The antibody Fv in this story covers a mostly helical patch of 4a-hydroxytetrahydrobiopterin dehydratase from Fibrobacter sp. The patch takes in one face of a central helix, the loop leading into it and the C-terminal end of the chain, mixing charged side chains with leucines and valines. All structures and binding outcomes here are computed, and none was measured in a lab.

The target sequence is: MDLKKMHCSPLSADAKPLNDNEENDLIKELKDWKLNREEVHKLTRTVKTETFPDAINLIGLLARVSQEEQHHPDLHLYYNKLVLDLYSHKAGGLTMNDFILAAKFGELIESVRH

The starting design is: VH: QVQLQESGPGLVAPSQSLSITCTVSGFSLTDYRVNWVRQPPGKGLEWLGMIRQKGKTKYNSALKSRLSISKDNSKSQVFLKMNSLHTDDTARYYCARQNRNALDYWGQGTTVTVSS VL: DIVLTQSPASLSASVGETVTITCRASGNATLLLAWYQQKQGKSPQLLVYYIDNLFDGVPSRFSGSGSGTQYSLKINSLQPDDFGSYYCQHSSKRITFGGGTKLEIK

Co-folded model of the target and the binder:
Amino acid sequence: MDLKKMHCSPLSADAKPLNDNEENDLIKELKDWKLNREEVHKLTRTVKTETFPDAINLIGLLARVSQEEQHHPDLHLYYNKLVLDLYSHKAGGLTMNDFILAAKFGELIESVRH
Amino acid sequence: QVQLQESGPGLVAPSQSLSITCTVSGFSLTDYRVNWVRQPPGKGLEWLGMIRQKGKTKYNSALKSRLSISKDNSKSQVFLKMNSLHTDDTARYYCARQNRNALDYWGQGTTVTVSS
Amino acid sequence: DIVLTQSPASLSASVGETVTITCRASGNATLLLAWYQQKQGKSPQLLVYYIDNLFDGVPSRFSGSGSGTQYSLKINSLQPDDFGSYYCQHSSKRITFGGGTKLEIK
């Protein structure tokens, strides 16, 4: 399965989140993302950039992919530290869309690290 | 106004070393990366390397053993050194500022001819 | 590293025509593809970054497009000042340039 080549799709009105076993299987396809199960289940990744402008530029790049996929992260920026949280609000947890977007974000983050 | 300007030796003998200085203005070297690119006469662009805001460098893998890039933030200068010159190192040498994925401002370049 | 292959290597066109220059990447270039114009005897100038974002001051008759391994620069209503060489560029760990396309006015 190559998550970064897939595309997010609109959730049905009765969409349900993935179960824990599905989450455990899918997280194996991601690098540097953590499953956070303290409240609503979400994927979390922290990225530290060399400078604040680099962080702003990275946000712009991630925003473009988010708009294309019509699925969006929560973004928390602390100077040059960017914390990304992904979950599907409509489903109340994680869906395939969250793992797809996490994989696409991962590819971009690795591409700009240099 | 963002500006970059290269200053180099012009003519250099084979086996010697090349040193070029890029002087920048209108931005800080602590905010932006600077790249070096060369262009042999009548040929395309070849990336040489870059120096990051905090001073780490990356080089063209084919040329890495001969290249050194450094900078002086307080003087707004970036330095390129290339050792063991060959006649095929004859080219116009540019420094350019990197913003995002691209080189948004370039110096006018300086021609270096390697000839005995 | 991603290898970029431009085509055509040279192109002749008349003023007012629309031309397209292509750039093929050896792998997924993502959004990290840019285009430059270089007029004879001058430094390269940035035209497009992130595939399709025009750099400041670039006329809207220029446009970039593409995804995956295929990318294009389109010039609508070609002007006399548009001839020169065009380069695509990818940026990841290292920067790589395409071989260039020379655009000549008929």

H: and L: mark the antibody's heavy and light chains, each numbered sequentially, and residues without a prefix belong to the target. Every mutant is compared with the baseline, the best design so far.

Would a mutant carrying H:K56R, H:N99Q and L:K93R be preferred over the starting design? No, the original is predicted to bind better. Position H:56 in CDR-H2 makes no lasting contact with either side chain, H:99 in CDR-H3 still only grazes Asn57, and L:93 in CDR-L3 still rests against His114. These contacts do not explain the drop.

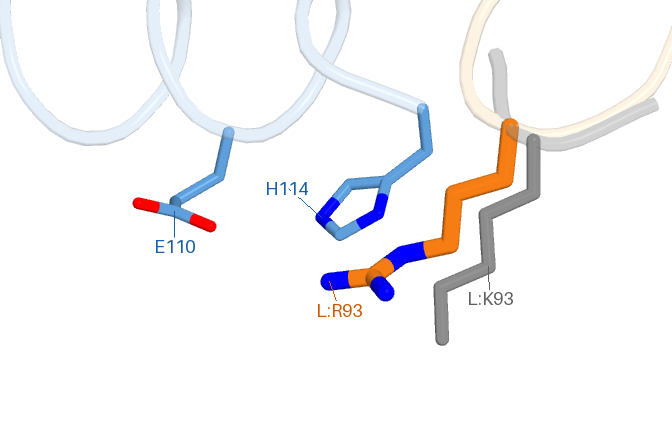
L:K93R beside Glu110 and His114, with the old side chain in gray, the new one in orange and target residues in blue. The close-ups each come from a single predicted structure, whose polar contacts are dashed; the text counts only contacts that most of the models share.

How do H:G55T, L:L32E, L:S91R and L:K93R alter the interaction? They enhance it in the prediction, and all four enter the baseline. In CDR-L3, L:Ser91 had no stable contact, whereas L:Arg91 hydrogen-bonds to the backbone of Ser111 and His114. Arginine's reach and positive charge plausibly suit the exposed carbonyls at a helix end, though no mutation is tested alone. In CDR-L1, L:Glu32 trades leucine's packing against Leu61, Ser111 and Val112 for a hydrogen bond to Ser111.

L:Arg93 stays against His114, and H:Thr55 loses glycine's faint touch on Glu50. Elsewhere, H:Arg100 settles against Asn57, while H:Lys54 gives up a backbone hydrogen bond with Glu50.

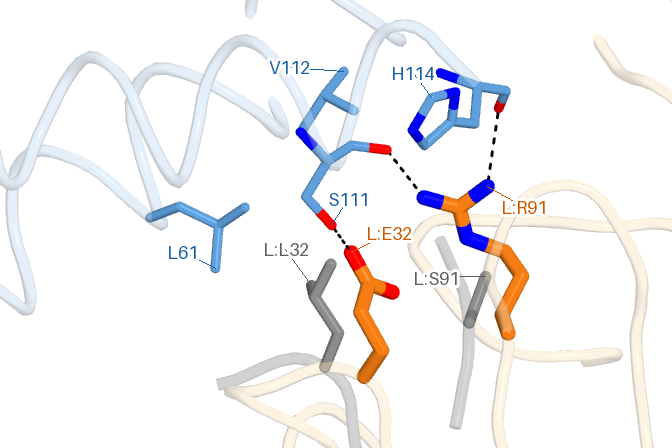
L:L32E and L:S91R with Leu61, Ser111, Val112 and His114.

If H:Y32F, H:R52T and L:D52Q were built, would the mutant beat this baseline? Probably not; it is predicted to fall far short, with no reliable placement on the target. H:Tyr32 lay against Pro53. H:Arg52 in CDR-H2 formed a salt bridge with Glu50 and bonded to the Arg113 backbone, while L:Asp52 in CDR-L2 paired with Arg64. Neutralizing both charges is a likely cause.

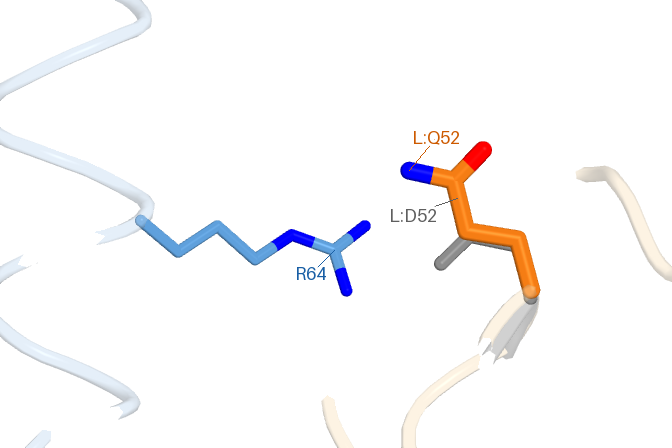
L:D52Q near Arg64, laid onto the earlier design's pose.

Would H:R100K, L:L31T, L:R91K and L:S92A be preferred? No, the baseline is expected to bind far better, and the mutant's position is uncertain. The lysines keep the charge but lack the flat, branched tip of the arginines that met Asn57 and the target's tail. Threonine offers less surface than L:Leu31 laid against Arg64, while L:Ser92 only brushed His114. Charge alone may not be enough.

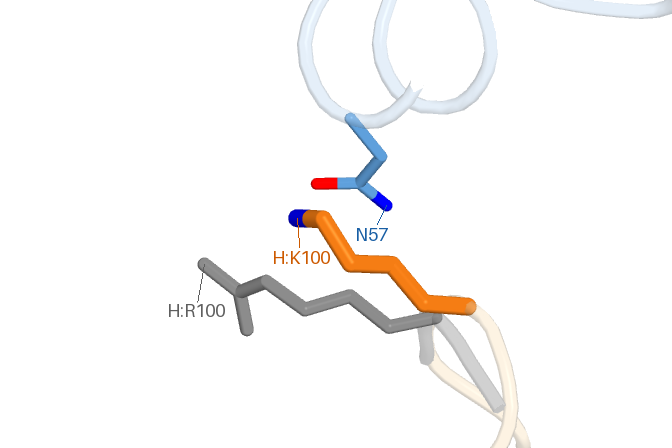
H:R100K near Asn57, laid onto the earlier design's pose.

What do H:N101Y, L:T30L and L:S92V do to the interaction? They diminish predicted binding sharply, leaving no dependable model of the complex. H:Asn101 in CDR-H3 had no lasting contact, and L:Thr30 and L:Ser92 merely skimmed Glu107 and His114. All three replacements are larger, but the old contacts cannot explain so big a loss.

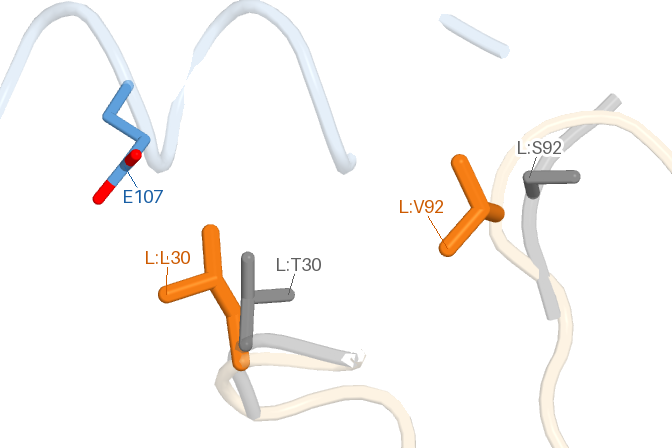
L:T30L and L:S92V with Glu107, laid onto the earlier design's pose.

Assuming H:D31Q, H:K54H and L:T30N were made, would they beat the baseline? Probably not; predicted binding is much weaker and the docking is unresolved. These residues sat at the rim, H:Asp31 grazing Thr51 and Pro53, H:Lys54 grazing Glu50, and L:Thr30 grazing Glu107. Losing a positive charge near Glu50 might matter, but such light contacts settle little.

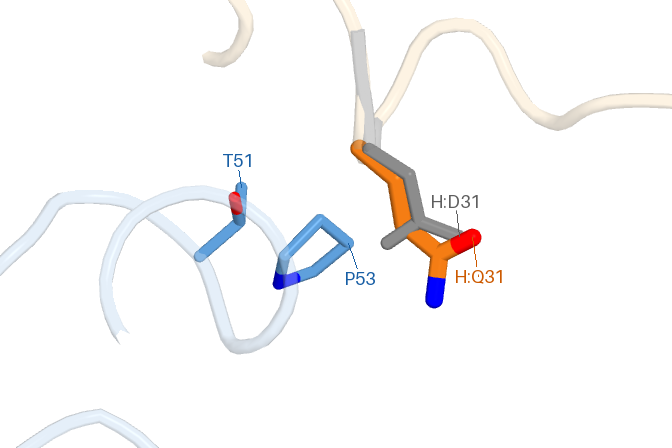
H:D31Q with Thr51 and Pro53, laid onto the earlier design's pose.

Is a mutant with L:E32L, L:S92V and L:R93K the better choice? No, the baseline is predicted to bind far better. L:Leu32 leans on Ser111 in place of the hydrogen bond, L:Val92 just reaches Ser111 and His114, and L:Lys93 stays against His114. H:Lys54 regains its bond with Glu50 and H:Lys58 meets His114, but H:Asn99 loses a hydrogen bond to Asn57 and H:Arg100 loses its packing there. Light-chain changes may be loosening the heavy chain's hold.

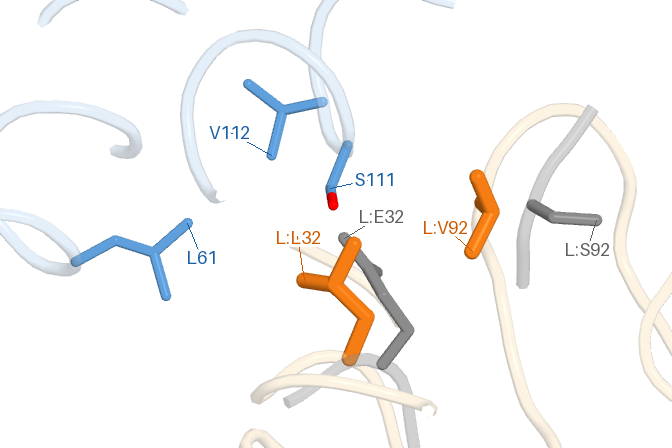
L:E32L and L:S92V with Leu61, Ser111 and Val112.

How is the interaction affected by H:R52N, H:Q53Y, L:E32L and L:S92Y? It is greatly diminished in the prediction, with no trustworthy pose. Asparagine cannot reproduce H:Arg52's salt bridge to Glu50. Tyrosine is a bulky substitute for H:Gln53, which nestled against Glu50 and Thr51 and hydrogen-bonded to Asp54. The light chain also gives up its glutamate's bond to Ser111 and adds a ring near His114, so the blame cannot be apportioned.

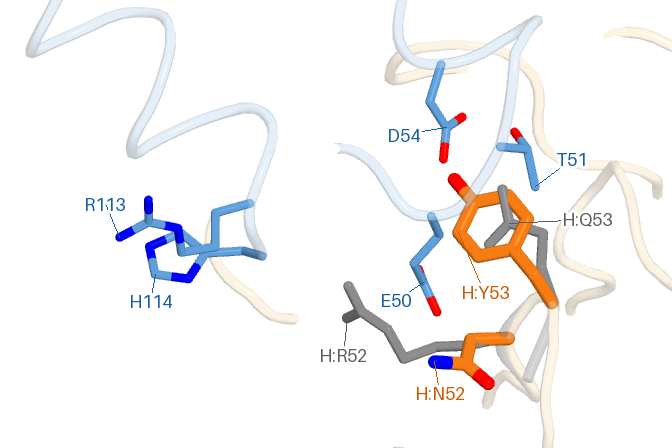
H:Q53Y and H:R52N with Glu50, Thr51, Asp54, Arg113 and His114, laid onto the earlier design's pose.

Would H:R52Y, H:K54N, L:L31V and L:N53I, once built, outdo the baseline? Probably not; the mutant is expected to trail badly and cannot be placed with confidence. CDR-H2 loses two positive charges beside Glu50. Over at Arg64, valine shortens L:Leu31, and isoleucine cannot make L:Asn53's side-chain hydrogen bond. Both ends of the interface probably suffer.

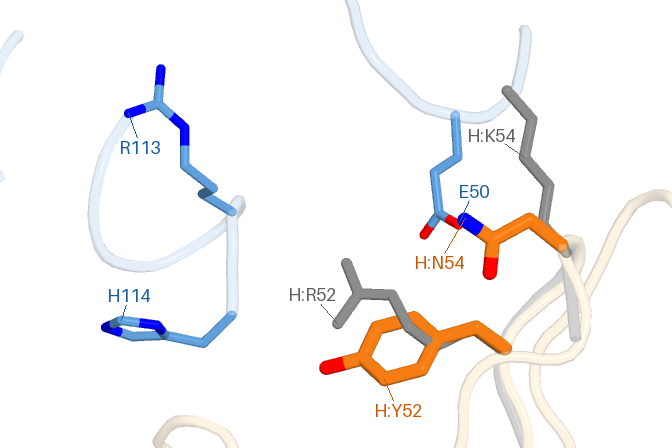
H:R52Y and H:K54N with Glu50, Arg113 and His114, laid onto the earlier design's pose.

Would H:Q53L, L:L31M and L:R91D be favored for engaging the target? No, predicted binding is far weaker, and no clear complex emerges. Leucine lacks the amide that H:Gln53 offered Asp54, and methionine reshapes the surface against Arg64. Aspartate at L:91 cannot donate arginine's hydrogen bonds to the Ser111 and His114 backbone, and its negative charge is probably unwelcome there.

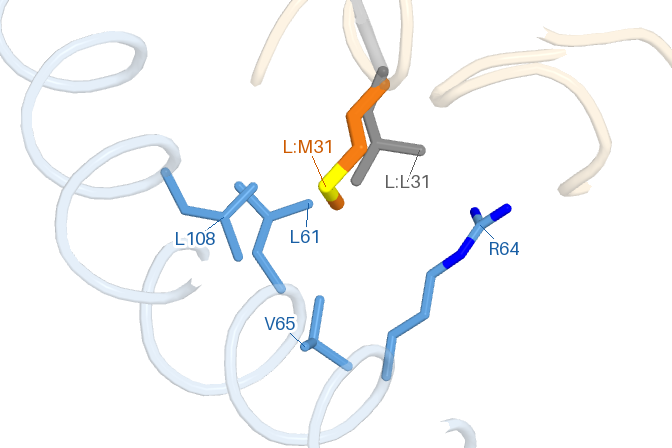
L:L31M with Leu61, Arg64, Val65 and Leu108, laid onto the earlier design's pose.

How do L:A29V, L:T30L and L:E32L change the interaction? They enhance predicted binding, and this CDR-L1 trio joins the baseline. L:Val29, like alanine, makes no lasting contact. L:Leu30 lies against Glu107, which threonine only skimmed, and L:Leu32 exchanges the Ser111 hydrogen bond for nonpolar contact with Leu61 and Val112. L:Arg91 shifts a backbone bond from Ser111 to Val112, H:Arg52 gains contact with His114, and H:Lys54 recovers its bond with Glu50.

Better hydrophobic packing is a reasonable inference. Yet both leucine mutations also appeared in losing mutants, always alongside a change to L:Ser92, so their value seems to depend on their neighbors.

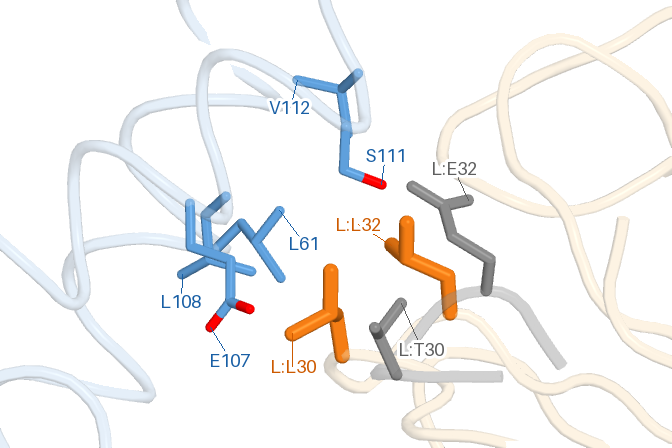
L:E32L and L:T30L with Leu61, Glu107, Leu108, Ser111 and Val112.

If L:D52F, L:N53S and L:R93P were built, would they beat the updated baseline? Probably not; the prediction is far poorer and the binding mode unclear. Phenylalanine removes L:Asp52's salt bridge to Arg64, and serine may be too short to inherit L:Asn53's hydrogen bond to it. Proline replaces the arginine resting on His114 and could also distort CDR-L3.

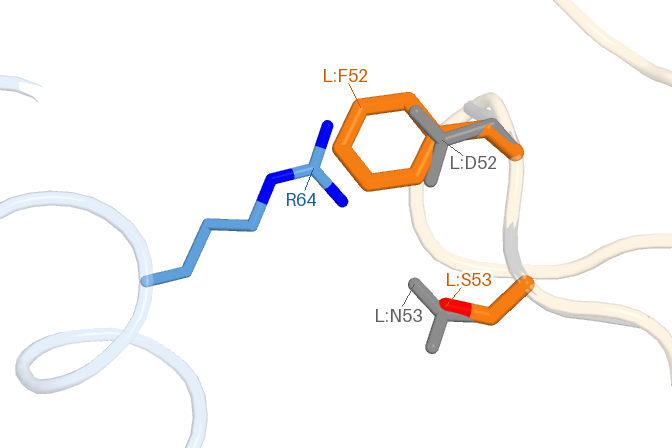
L:D52F and L:N53S with Arg64, laid onto the earlier design's pose.

Would H:R52T, H:R100H, H:L103M and L:R91S be preferred? No, the baseline is expected to bind much better, and the mutant finds no convincing pose. H:Leu103 had no stable contact, but the arginines did: H:Arg52 with Glu50 and His114, H:Arg100 with Asn57, and L:Arg91 with Val112 and His114. Their shorter replacements probably cannot span those gaps.

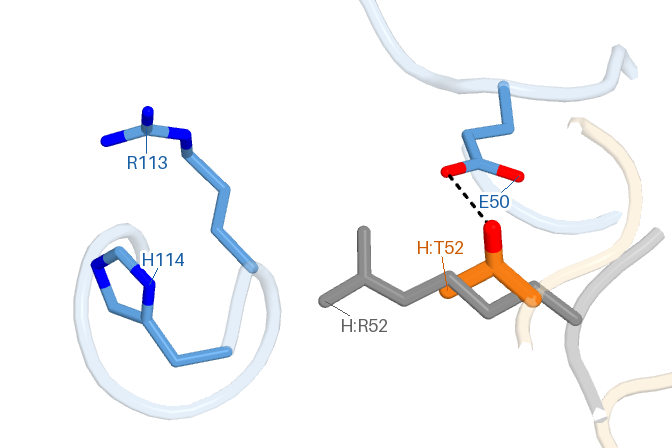
H:R52T with Glu50, Arg113 and His114.

What effect do H:T30L, H:R33P, H:Q53E and H:K54N have on the interaction? It is predicted to be severely diminished, with the pose left in doubt. H:Thr30 only brushed Thr51, but its CDR-H1 neighbor H:Arg33 made a salt bridge to Glu50 and bonded to the His114 backbone. Proline can do neither. With H:Lys54 gone from beside Glu50 and a new glutamate facing Asp54, charge repulsion is plausible.

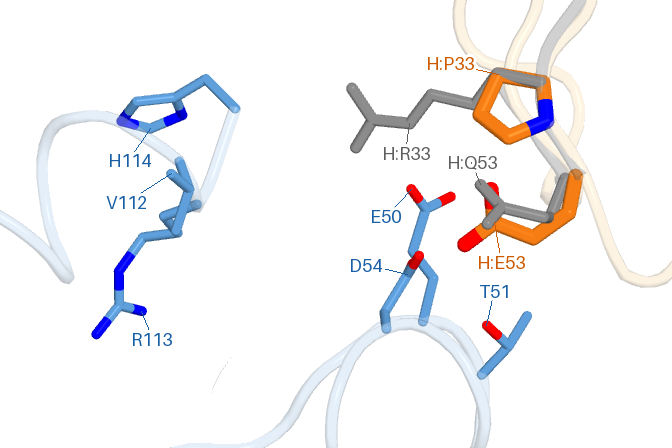
H:Q53E and H:R33P with Glu50, Thr51, Asp54 and Val112 to His114, laid onto the earlier design's pose.

Assuming H:K54R, L:L30Y, L:L32N and L:N53S were made, would the mutant come out ahead? Probably not; it is predicted to lag far behind, without a reliable pose. Arginine keeps H:54's charge near Glu50. However, a large ring replaces the leucine on Glu107, a short polar residue replaces the one on Leu61 and Val112, and L:Asn53's bond to Arg64 is put at risk. Any of these could contribute.

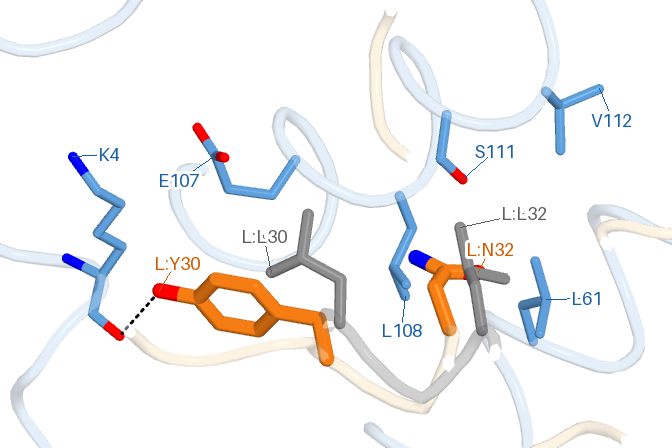
L:L30Y and L:L32N with Leu61, Glu107, Leu108, Ser111 and Val112.

Is a mutant with H:R33T, L:D52Q and L:N53F preferable? No, its computed binding is far worse and its placement uncertain. It removes the charges behind the H:Arg33 bridge to Glu50 and the L:Asp52 bridge to Arg64, along with L:Asn53's hydrogen-bonding amide. The result fits the idea that these polar pairings anchor the complex.

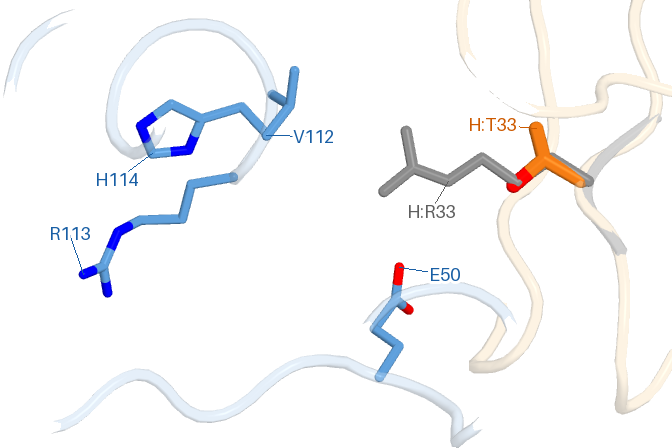
H:R33T with Glu50, Val112, Arg113 and His114, laid onto the earlier design's pose.

How do H:N99L, H:R100L, L:I51L and L:N53L alter the interaction? They diminish it greatly in the prediction. H:Leu100 still lies against Asn57, but H:Leu99 loses asparagine's hydrogen bond to it. L:Leu53 only grazes Arg64, where asparagine bonded, and position L:51 loses its slight touch there. H:Gln53 also lets go of Asp54, while L:Leu32 and L:Arg91 slip from Val112 toward Ser111, the leucine reaching Leu108 too. Nonpolar contact apparently cannot replace the missing hydrogen bonds.

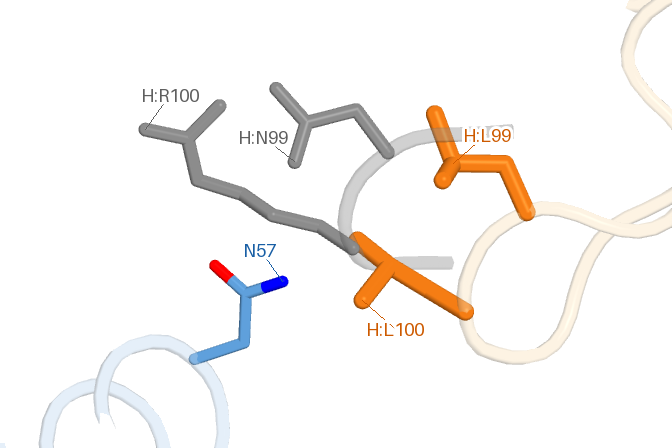
H:R100L and H:N99L with Asn57.

Would H:R33Q, L:L30S, L:L31I and L:I51V beat the baseline if built? Probably not; predicted binding falls steeply and no firm pose results. Glutamine lacks H:Arg33's charge for Glu50, and serine offers Glu107 much less surface than leucine. Isoleucine branches differently from L:Leu31, which fitted against Leu61 and Arg64, while L:Ile51 only skimmed Arg64. The lost salt bridge and altered packing are both suspects.

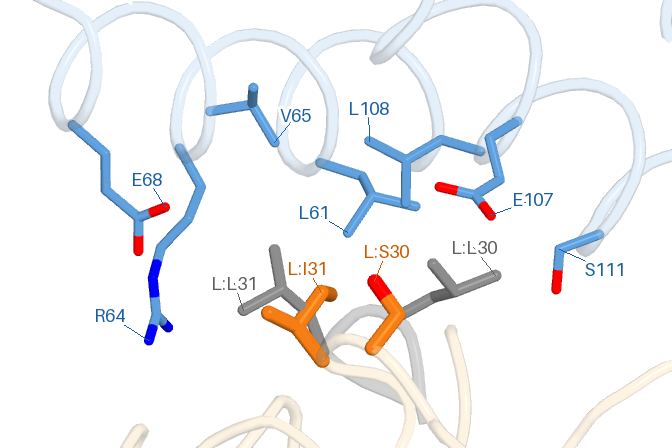
L:L31I and L:L30S with Leu61, Arg64, Glu107 and nearby residues, laid onto the earlier design's pose.

The best design overall carries H:G55T, L:A29V, L:T30L, L:S91R and L:K93R, with L:32 back at its original leucine. It is predicted to bind far better than the start, although its modelled interface is only moderately confident.

Its sequence is: VH: QVQLQESGPGLVAPSQSLSITCTVSGFSLTDYRVNWVRQPPGKGLEWLGMIRQKTKTKYNSALKSRLSISKDNSKSQVFLKMNSLHTDDTARYYCARQNRNALDYWGQGTTVTVSS VL: DIVLTQSPASLSASVGETVTITCRASGNVLLLLAWYQQKQGKSPQLLVYYIDNLFDGVPSRFSGSGSGTQYSLKINSLQPDDFGSYYCQHRSRRITFGGGTKLEIK

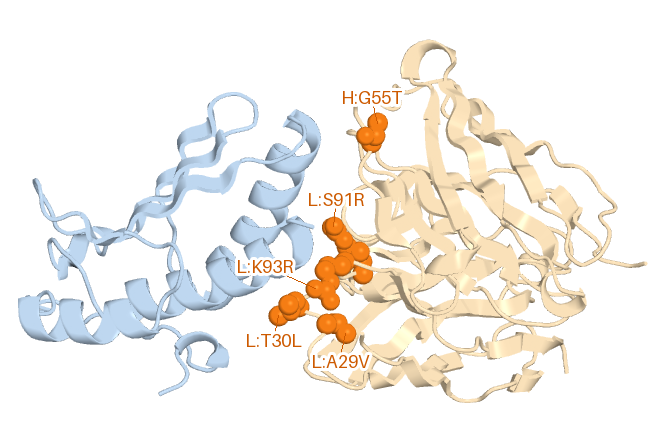
The final complex, with the target in pale blue, the binder in pale orange and side chains that differ from the start as orange spheres.

So what does this target want? Since the mutations came in groups, the evidence for any one position is indirect. Around Glu50 and Asp54, the predictions favor long, positive or hydrogen-bonding side chains: H:Arg33, H:Arg52, H:Gln53 and H:Lys54. Asn57 is served by H:Asn99's amide and H:Arg100's packing. Arg64 suits the acid and amide of L:Asp52 and L:Asn53, with L:Tyr50 bonding to it through backbone and resting on Leu61. Leucines at L:30 to L:32 cover Glu107, Leu61 and Val112, while L:Arg91 bonds to the tail's backbone and L:Arg93 lies against His114.

The predictions discourage removing those arginines, neutralizing L:Asp52, adding negative charge near Asp54 or the tail, and swapping hydrogen-bonding amides for hydrophobic groups. They also favor leaving L:Leu31 and L:Ser92 alone, since every mutant that changed either fared much worse.